# Shaping a nanobody against glutathione gamma-glutamylcysteinyltransferase

A phenylalanine on a helix, with a tyrosine beside it, is the landmark of this site on glutathione gamma-glutamylcysteinyltransferase from Cyanophyceae.

Target sequence: MKDFDNIQLAEFQQPIRCCNVTALAYAMTSLGFTATVDDIFYVTKLPIASVLDDGMTLAETYDTCVKYVENANLPLTVNLEYFDNPSMTMEKFTDIVEKAVVDANDIHILNFNTKIAHNNPNLEGGHFSLLADYNPSSQEIMIADTNPKRYTRFWKCPIDRMYKACVDKDSACDRSRGMIILQKASLN

Starting nanobody: EVQLVESGGGLVQPGRSLTLSCAASGFTVSNVAAGWYRQAPGKQRELVAAIIGERTEYADSVKGRFTISRDNAKNSIYLQMNSLRPEDTALYYCAAVVDVGGVSGKYWGQGTQVTVSS

A model of the two together, with the target as the first chain:
């Protein structure tokens, strides 16, 4: 399981409903580059409208991440993976998850449909949270949530359900959802 | 219950000033993203001013004339509108993104009318 237990969620839990920006800050902090939500806004000059208008797609969140890494001069690579990419099969996703959860230098931010991920028809919209763990015996992933008031800090999801939640089309951009991958280079 | 209540609108002459107020209840304004929107007849609602923490942003059409502010003690958001023009005539809405019962949502006031006319 990723070492998110050392991150004080209350210190990141502002009444600001920016699950994507919160996920970026958690990811960078877990990689040893302490960042707050305010740091993300300041360094990237992210428009406040992006919070107010419910308008940040996976692509826009990725662009914000890249901008932060560049402007803060961090030794991180940032990649974007859409689940409508033909090579992103259930098997490929499982392989990615298995490798990611044992590598402390590799953080995956998942963007998913909440109704599908939680199997709850009363939920709406997309969400961003961190891949924390995977149990191959139960085939369940563990999510470290960016909003502990709405969900438990850690919650489980069958990996095939999370896959479907990421394949789901985001009406805001006519693409699937997906993930942002931050990697810190291993030094020799 | 989350509520946002705007006040301070009215009829004013061009070049004059108004202050709009947005009183919030059911949440604290100190740590939320909030903004003022306006909608002129037949037009789309547009964001004119926004605030998060200490950071403010403005639409180009109002920069230098409008100022958004927050008073945490009064749990209120304000819009100071100076050098008003006829094109500023609109229904003005306050909005905030608030967590209610663990669900993040955007909440709107009912709006306050600003009319700038000779």
């Amino acid at each position: 399981m990723k070492d998110f237990d050392n991150i004080q969620l209350a210190e990141f839990q502002q009444p600001i409903r920016c699950c994507n920006v919160t996920a970026l800050a958690y990811a960078m902090t877990s990689l040893g580059f302490t960042a707050t939500v305010d740091d993300i806004f300041y360094v990237t000059k992210l428009p406040i409208a992006s919070v107010l208008d419910d308008g940040m797609t996976l692509a826009e969140t990725y662009d914000t991440c890249v901008k932060y890494v560049e402007n803060a001069n961090l030794p991180l690579t940032v990649n974007l993976e859409y689940f409508d990419n033909p090579s992103m099969t259930m098997e490929k996703f499982t392989d990615i998850v298995e490798k990611a959860v044992v590598d402390a230098n590799d953080i995956h931010i998942l963007n998913f449909n909440t109704k599908i991920a939680h199997n709850n028809p009363n939920l709406e919209g997309g969400h961003f949270s961190l891949l924390a763990d995977y149990n191959p015996s139960s085939q369940e992933i563990m999510i470290a949530d960016t909003n502990p008031k709405r969900y438990t800090r850690f919650w489980k999801c069958p990996i095939d359900r999370m896959y479907k939640a990421c394949v789901d089309k985001d009406s805001a951009c006519d693409r699937s959802r997906g993930m942002i991958i931050l990697q810190k280079a291993s030094l020799n | 219950e989350v509520q946002l209540v705007e006040s301070g609108g009215g009829l004013v002459q061009p070049g004059r000033s108004l202050t709009l107020s947005c009183a919030a209840s059911g949440f604290t304004v100190s740590n939320v993203a909030a903004g003022w929107y306006r909608q002129a007849p037949g037009k789309q609602r547009e964001l004119v001013a926004a605030i998060i923490g200490e950071r403010t942003e403005y639409a180009d059409s109002v920069k230098g004339r409008f100022t958004i502010s927050r008073d945490n003690a009064k749990n209120s958001i304000y819009l100071q509108m100076n050098s008003l023009r006829p094109e500023d005539t609109a229904l003005y809405y306050c909005a905030a993104v608030v967590d209610v019962g663990g669900v993040s949502g955007k909440y709107w006031g009912q709006g306050t009318q600003v009319t700038v006319s000779s």

All structures and binding outcomes here are computed, and none has been checked by experiment. Residues are numbered sequentially along each chain, not by an antibody scheme.

## Round 1: D99E

What does a longer acid in CDR3 do?

Result: D99E is predicted to be harmless, but is not kept. Asp99 rests against target Arg17, whereas Glu99 touches target Ile16 and hydrogen-bonds to Asn147, apparently an even trade.

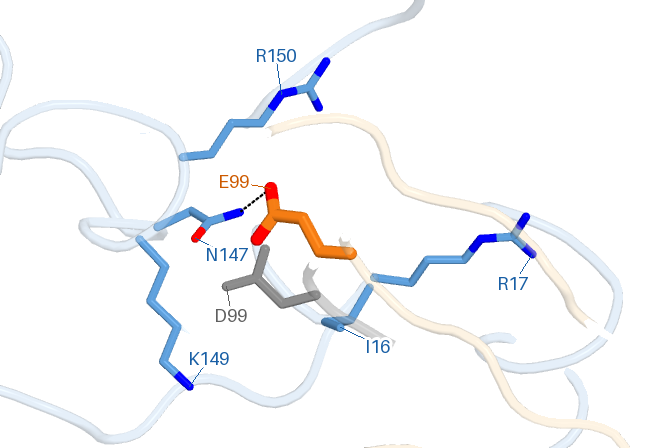
D99E, with the old side chain gray, the new one orange, and target residues including Ile16, Arg17 and Asn147 blue. These views use one predicted model apiece and draw its polar contacts as dashes; the text goes by what most predictions agree on, which may be fewer bonds.

## Round 2: A33Y, A50W, E57V, D99Q

How do two new rings fare alongside the removal of two acids?

Result: Predicted binding is far worse, and the set is dropped. No reliable pose emerges. Binder Ala33 sits against target Val51 and Leu52, and Ala50 against target Ile48, so rings may not fit, though no mutation is isolated.

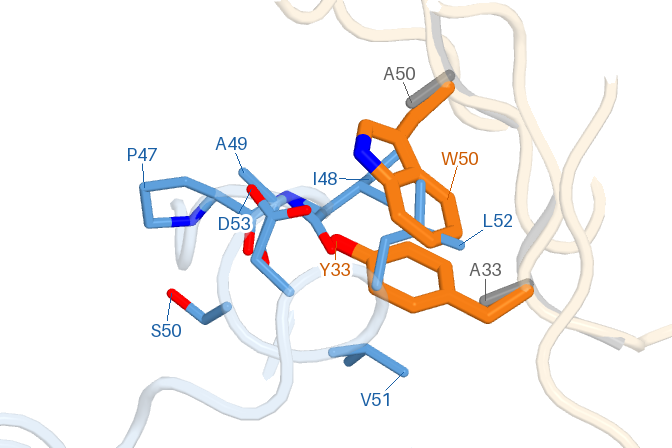
A33Y and A50W laid onto the earlier pose, near target Ile48, Val51 and Leu52.

## Round 3: R55V, D99E, V103K

What if CDR2 loses a positive charge while CDR3 gains one and lengthens its acid?

Result: The trio is predicted to be helpful and becomes the working design. Arg55 hydrogen-bonds to the target backbone at Phe41 and Leu46; Val55 instead lies against target Asp38, Phe41 and Tyr42. Glu99 forms a salt bridge with target Arg150, while position 103 leaves that arginine for target Glu124. Either loop could supply the gain.

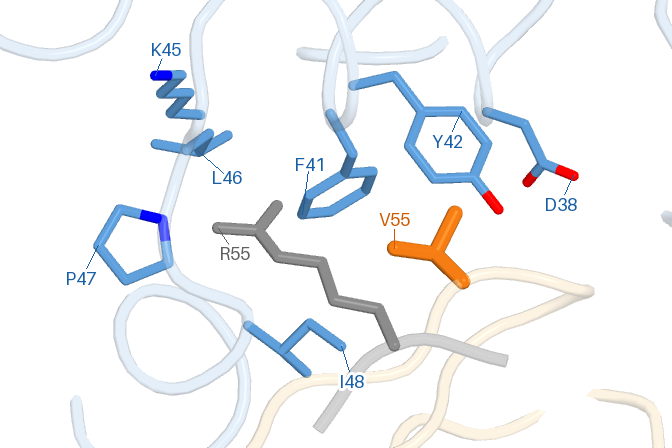
R55V beside target Asp38, Phe41 and Tyr42.

## Round 4: I52L

Does side-chain branching matter at this CDR2 position?

Result: Predicted binding is about the same, so Ile52 stays. Both isomers touch target Pro15, Phe41 and Ile48, suggesting that this hydrophobic patch accepts either shape.

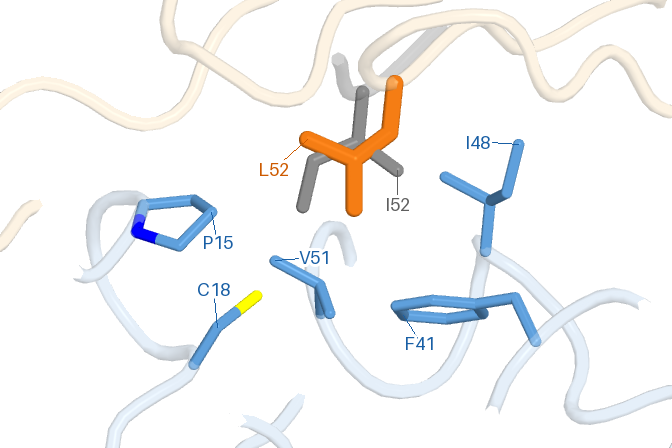
I52L among target Pro15, Phe41 and Ile48.

## Round 5: A34V, E57I, K103Y, S104F

What comes of making all three loops more hydrophobic?

Result: The combination is predicted to be very harmful and is discarded. It removes Glu57, which hydrogen-bonds to the backbone of target Ile48, and Lys103, which meets target Glu124. The variant cannot be placed with confidence, so the cause remains uncertain.

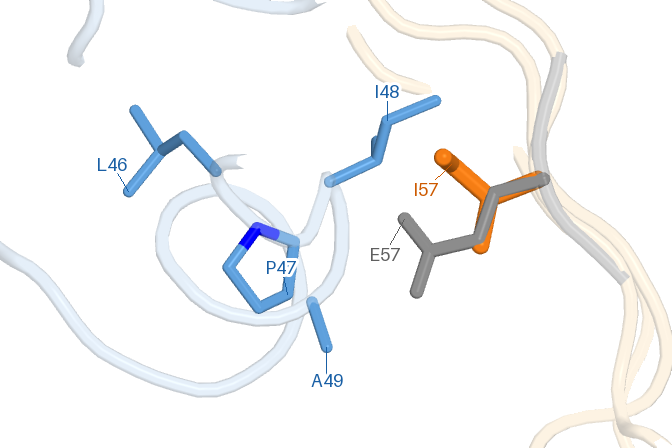
E57I laid onto the earlier pose, near target Pro47 and Ile48.

## Round 6: E57M

How does methionine compare with glutamate in CDR2?

Result: The variant is predicted to bind worse, and Glu57 stays. Met57 keeps contact with target Pro47 and Ile48 and adds Phe41 and Leu46, but loses the hydrogen bond to the Ile48 backbone. Binder Lys106 also loses its bond to the target backbone. Extra packing seems a poor substitute for these polar links.

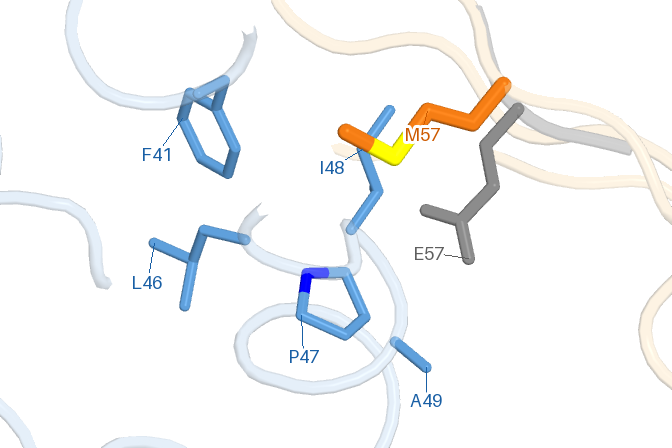
E57M beside target Phe41, Leu46, Pro47 and Ile48.

## Round 7: E57F, K103Y, S104Q, K106L

What happens when three charged side chains turn neutral and a serine grows?

Result: Modelled binding is far worse, so nothing carries forward. Gone are the Glu57 hydrogen-bonding group and the Lys106 charge that pairs with target Asp53. Without a dependable pose, the contacts cannot assign blame.

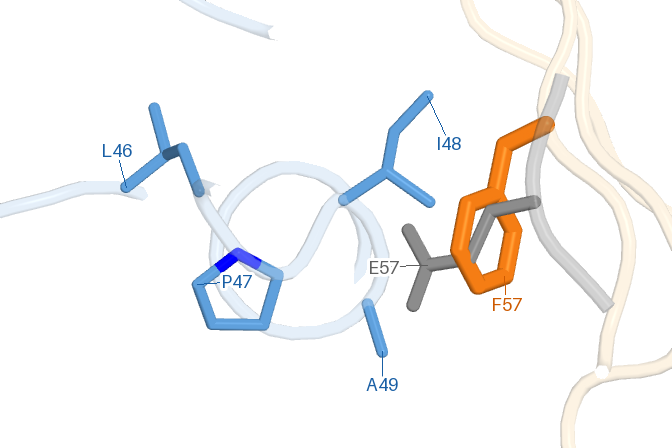
E57F near target Pro47 and Ile48.

## Round 8: G53L

What does giving this CDR2 glycine a side chain do?

Result: G53L is predicted to be helpful and joins the working design. Gly53 only grazes target Asp38, while Leu53 reaches target Pro15, Val37 and Asp38, probably burying more nonpolar surface. Binder Asn31 also gains a backbone hydrogen bond with target Ile16.

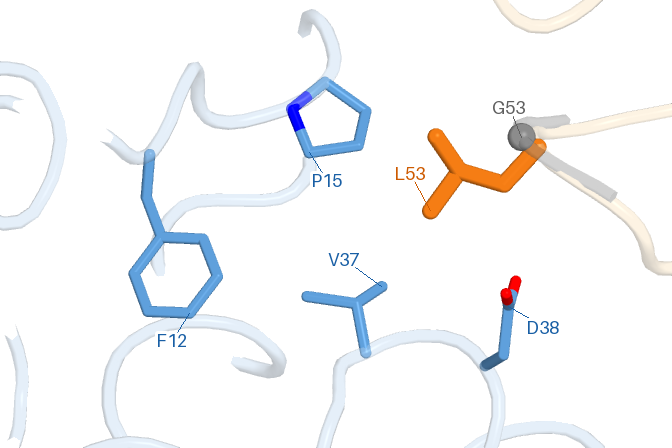
G53L beside target Pro15, Val37 and Asp38.

## Round 9: A50Y, L53F, E57V

How does CDR2 respond to two aromatics and a valine?

Result: This set is predicted to be very harmful and is left behind. No trustworthy pose is found. Crowding between binder position 50 and target Ile48 is plausible, as is loss of the Glu57 hydrogen bond; Phe53 cannot be judged separately.

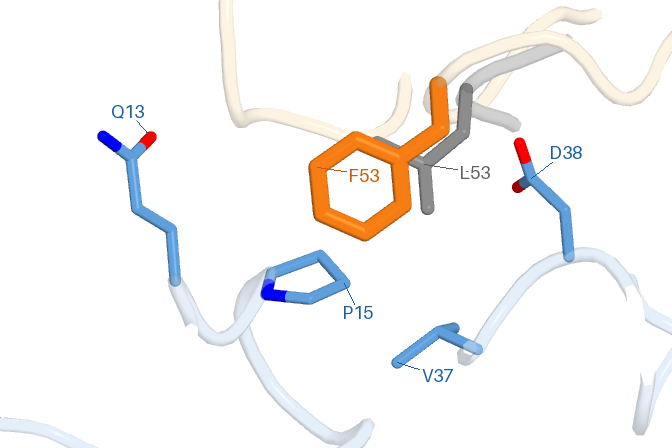
L53F near target Pro15, Val37 and Asp38.

## Round 10: S104D

What if a CDR3 serine becomes an acid?

Result: The mutation is predicted to be harmless, and Ser104 remains. Serine hydrogen-bonds to target Arg17. Aspartate could in principle pair with that arginine, but here it only touches target Ile16.

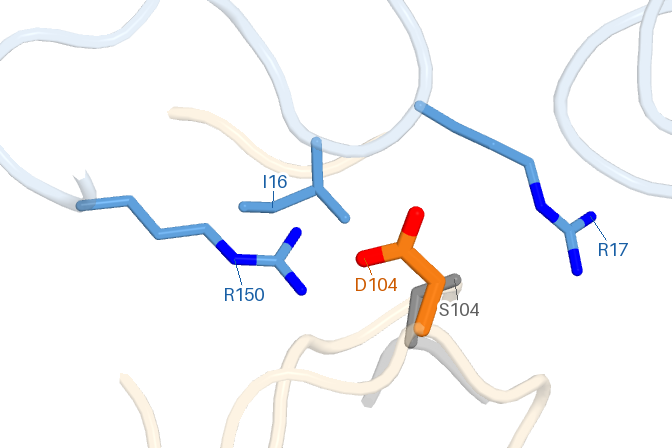
S104D beside target Ile16, Arg17 and Arg150.

## Round 11: I52L, L53G, V55R, E99D

How do three starting residues perform together with leucine at 52?

Result: The variant is predicted to bind worse and is set aside. Gly53 has no steady contact, Arg55 touches only target Phe41, and Asp99 lacks the salt bridge to target Arg150. Since I52L alone is neutral, the reversions are the likelier cause.

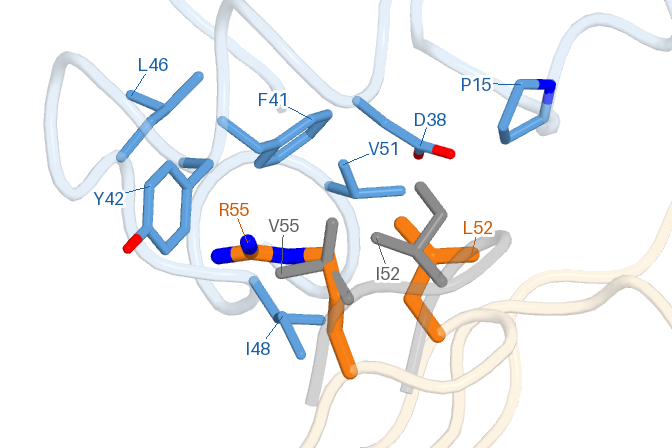
I52L and V55R near target Phe41, Tyr42 and Ile48.

## Round 12: I52Y, L53Y, V97M

What follows from enlarging three aliphatic residues in CDR2 and CDR3?

Result: Predicted binding falls sharply, and the working design stands. Ile52 and Leu53 already fit around target Pro15, and Val97 against target Arg17 and Leu52. Larger groups may overfill these spaces, but there is no convincing pose to confirm it.

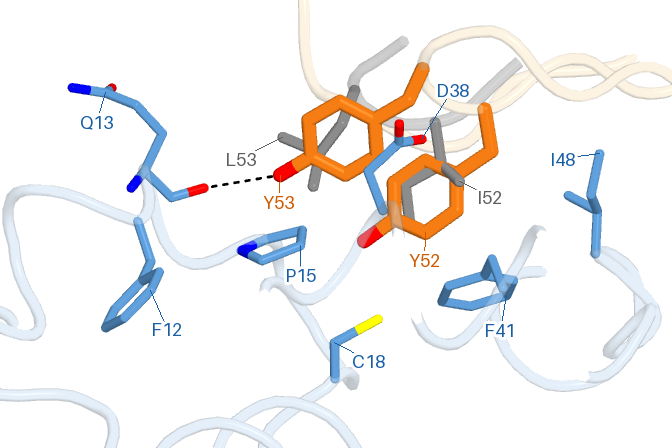
I52Y and L53Y near target Pro15, Asp38 and Phe41.

## Round 13: V55Y

How does a ring compare with valine at this CDR2 position?

Result: With Tyr55 the nanobody is predicted to bind better, and the mutation is kept. Both residues touch target Phe41, Tyr42 and Ile48, and tyrosine gives up Asp38. It gains no new partner, but its broad ring may cover the aromatic patch more fully.

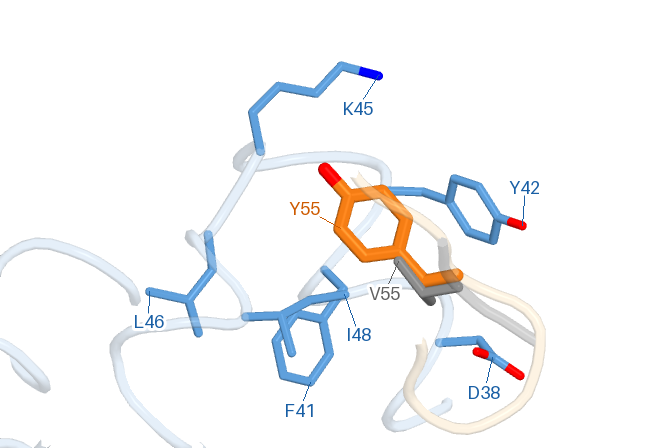
V55Y beside target Phe41, Tyr42 and Ile48.

## Round 14: E54Q, G102L, S104D, K106L

What do an amide in CDR2 and two leucines and an acid in CDR3 bring?

Result: Together they are predicted to be helpful, and all enter the working design. Leu102 adds contact with target Asn122 and Leu123, and Asp104 now forms a salt bridge with target Arg17. Leu106 still touches target Leu52 but cannot pair with Asp53. Gln54 keeps a backbone hydrogen bond to target Asp38 and loses one to Tyr42. No single mutation can claim the gain.

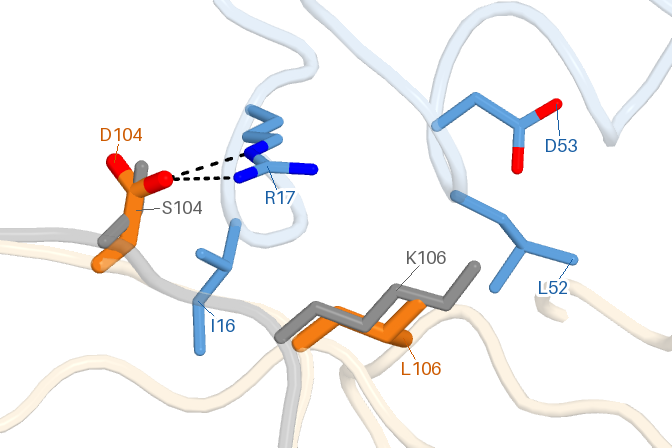
S104D and K106L near target Ile16, Arg17, Leu52 and Asp53.

## Round 15: I52L, Q54R, L102G

What if CDR2 takes leucine and arginine while position 102 returns to glycine?

Result: The change is predicted to be harmful and is not adopted. Arg54 gains a salt bridge with target Asp38, but Gly102 no longer reaches target Asn122 and Leu123, and Tyr55 leaves target Ile48. The lost packing may outweigh the new charge pair.

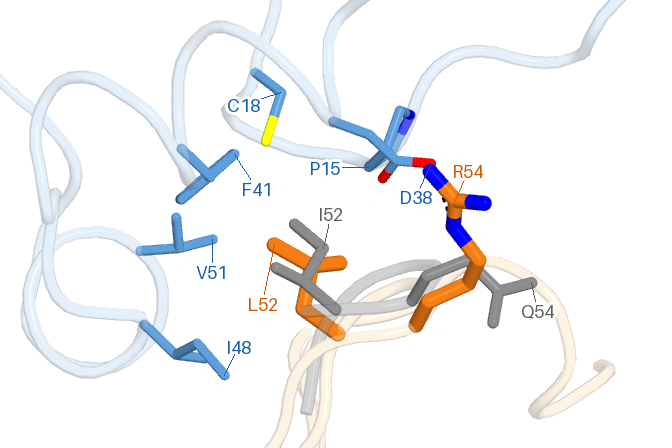
I52L and Q54R near target Pro15, Asp38 and Phe41.

## Round 16: Y55V, V97L, E99T

How do smaller residues at 55 and 99 combine with a larger one at 97?

Result: Binding is predicted to be worse, so the working design is unchanged. Val55 misses target Tyr42, Leu97 shifts from target Leu52 to Val51, and Thr99 loses the salt bridge to target Arg150. Round 13 suggests that removing the ring explains part of the decline.

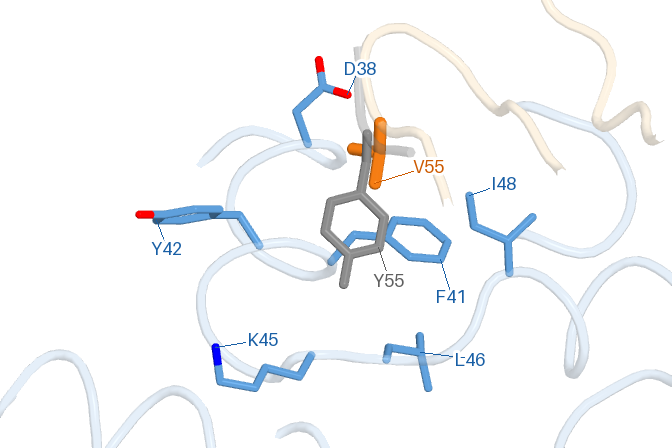
Y55V beside target Asp38, Phe41, Tyr42 and Ile48.

## The final design

The best design comes from round 14 and is predicted to bind far better than the start, with a confidently modelled interface. It carries G53L, E54Q, R55Y, D99E, G102L, V103K, S104D and K106L.

Final sequence: EVQLVESGGGLVQPGRSLTLSCAASGFTVSNVAAGWYRQAPGKQRELVAAIILQYTEYADSVKGRFTISRDNAKNSIYLQMNSLRPEDTALYYCAAVVEVGLKDGLYWGQGTQVTVSS

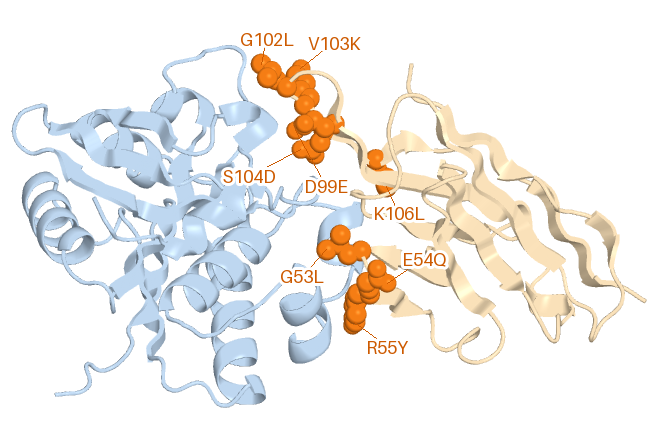
The final complex, with the target pale blue, the binder pale orange and side chains that differ from the start as orange spheres.

## What this target wants

The predictions favor a CDR2 that covers the hydrophobic surface around target Phe41: isoleucine or leucine at 52, leucine at 53 and tyrosine at 55. They also favor glutamate at 57, bonded to the backbone of target Ile48. Single mutations support each choice.

In CDR3 they favor complementary charges, with Glu99 facing target Arg150, Lys103 facing target Glu124 and Asp104 facing target Arg17, plus nonpolar contacts from binder Val97, Leu102 and Leu106. This evidence is less direct, because the gains come only in combinations. In CDR1, Asn31 contributes hydrogen bonds to the target backbone.

The predictions argue against hydrophobic replacements for Glu57. Large rings at binder positions 33, 50, 52 and 53 also look risky, although they appear only alongside other mutations.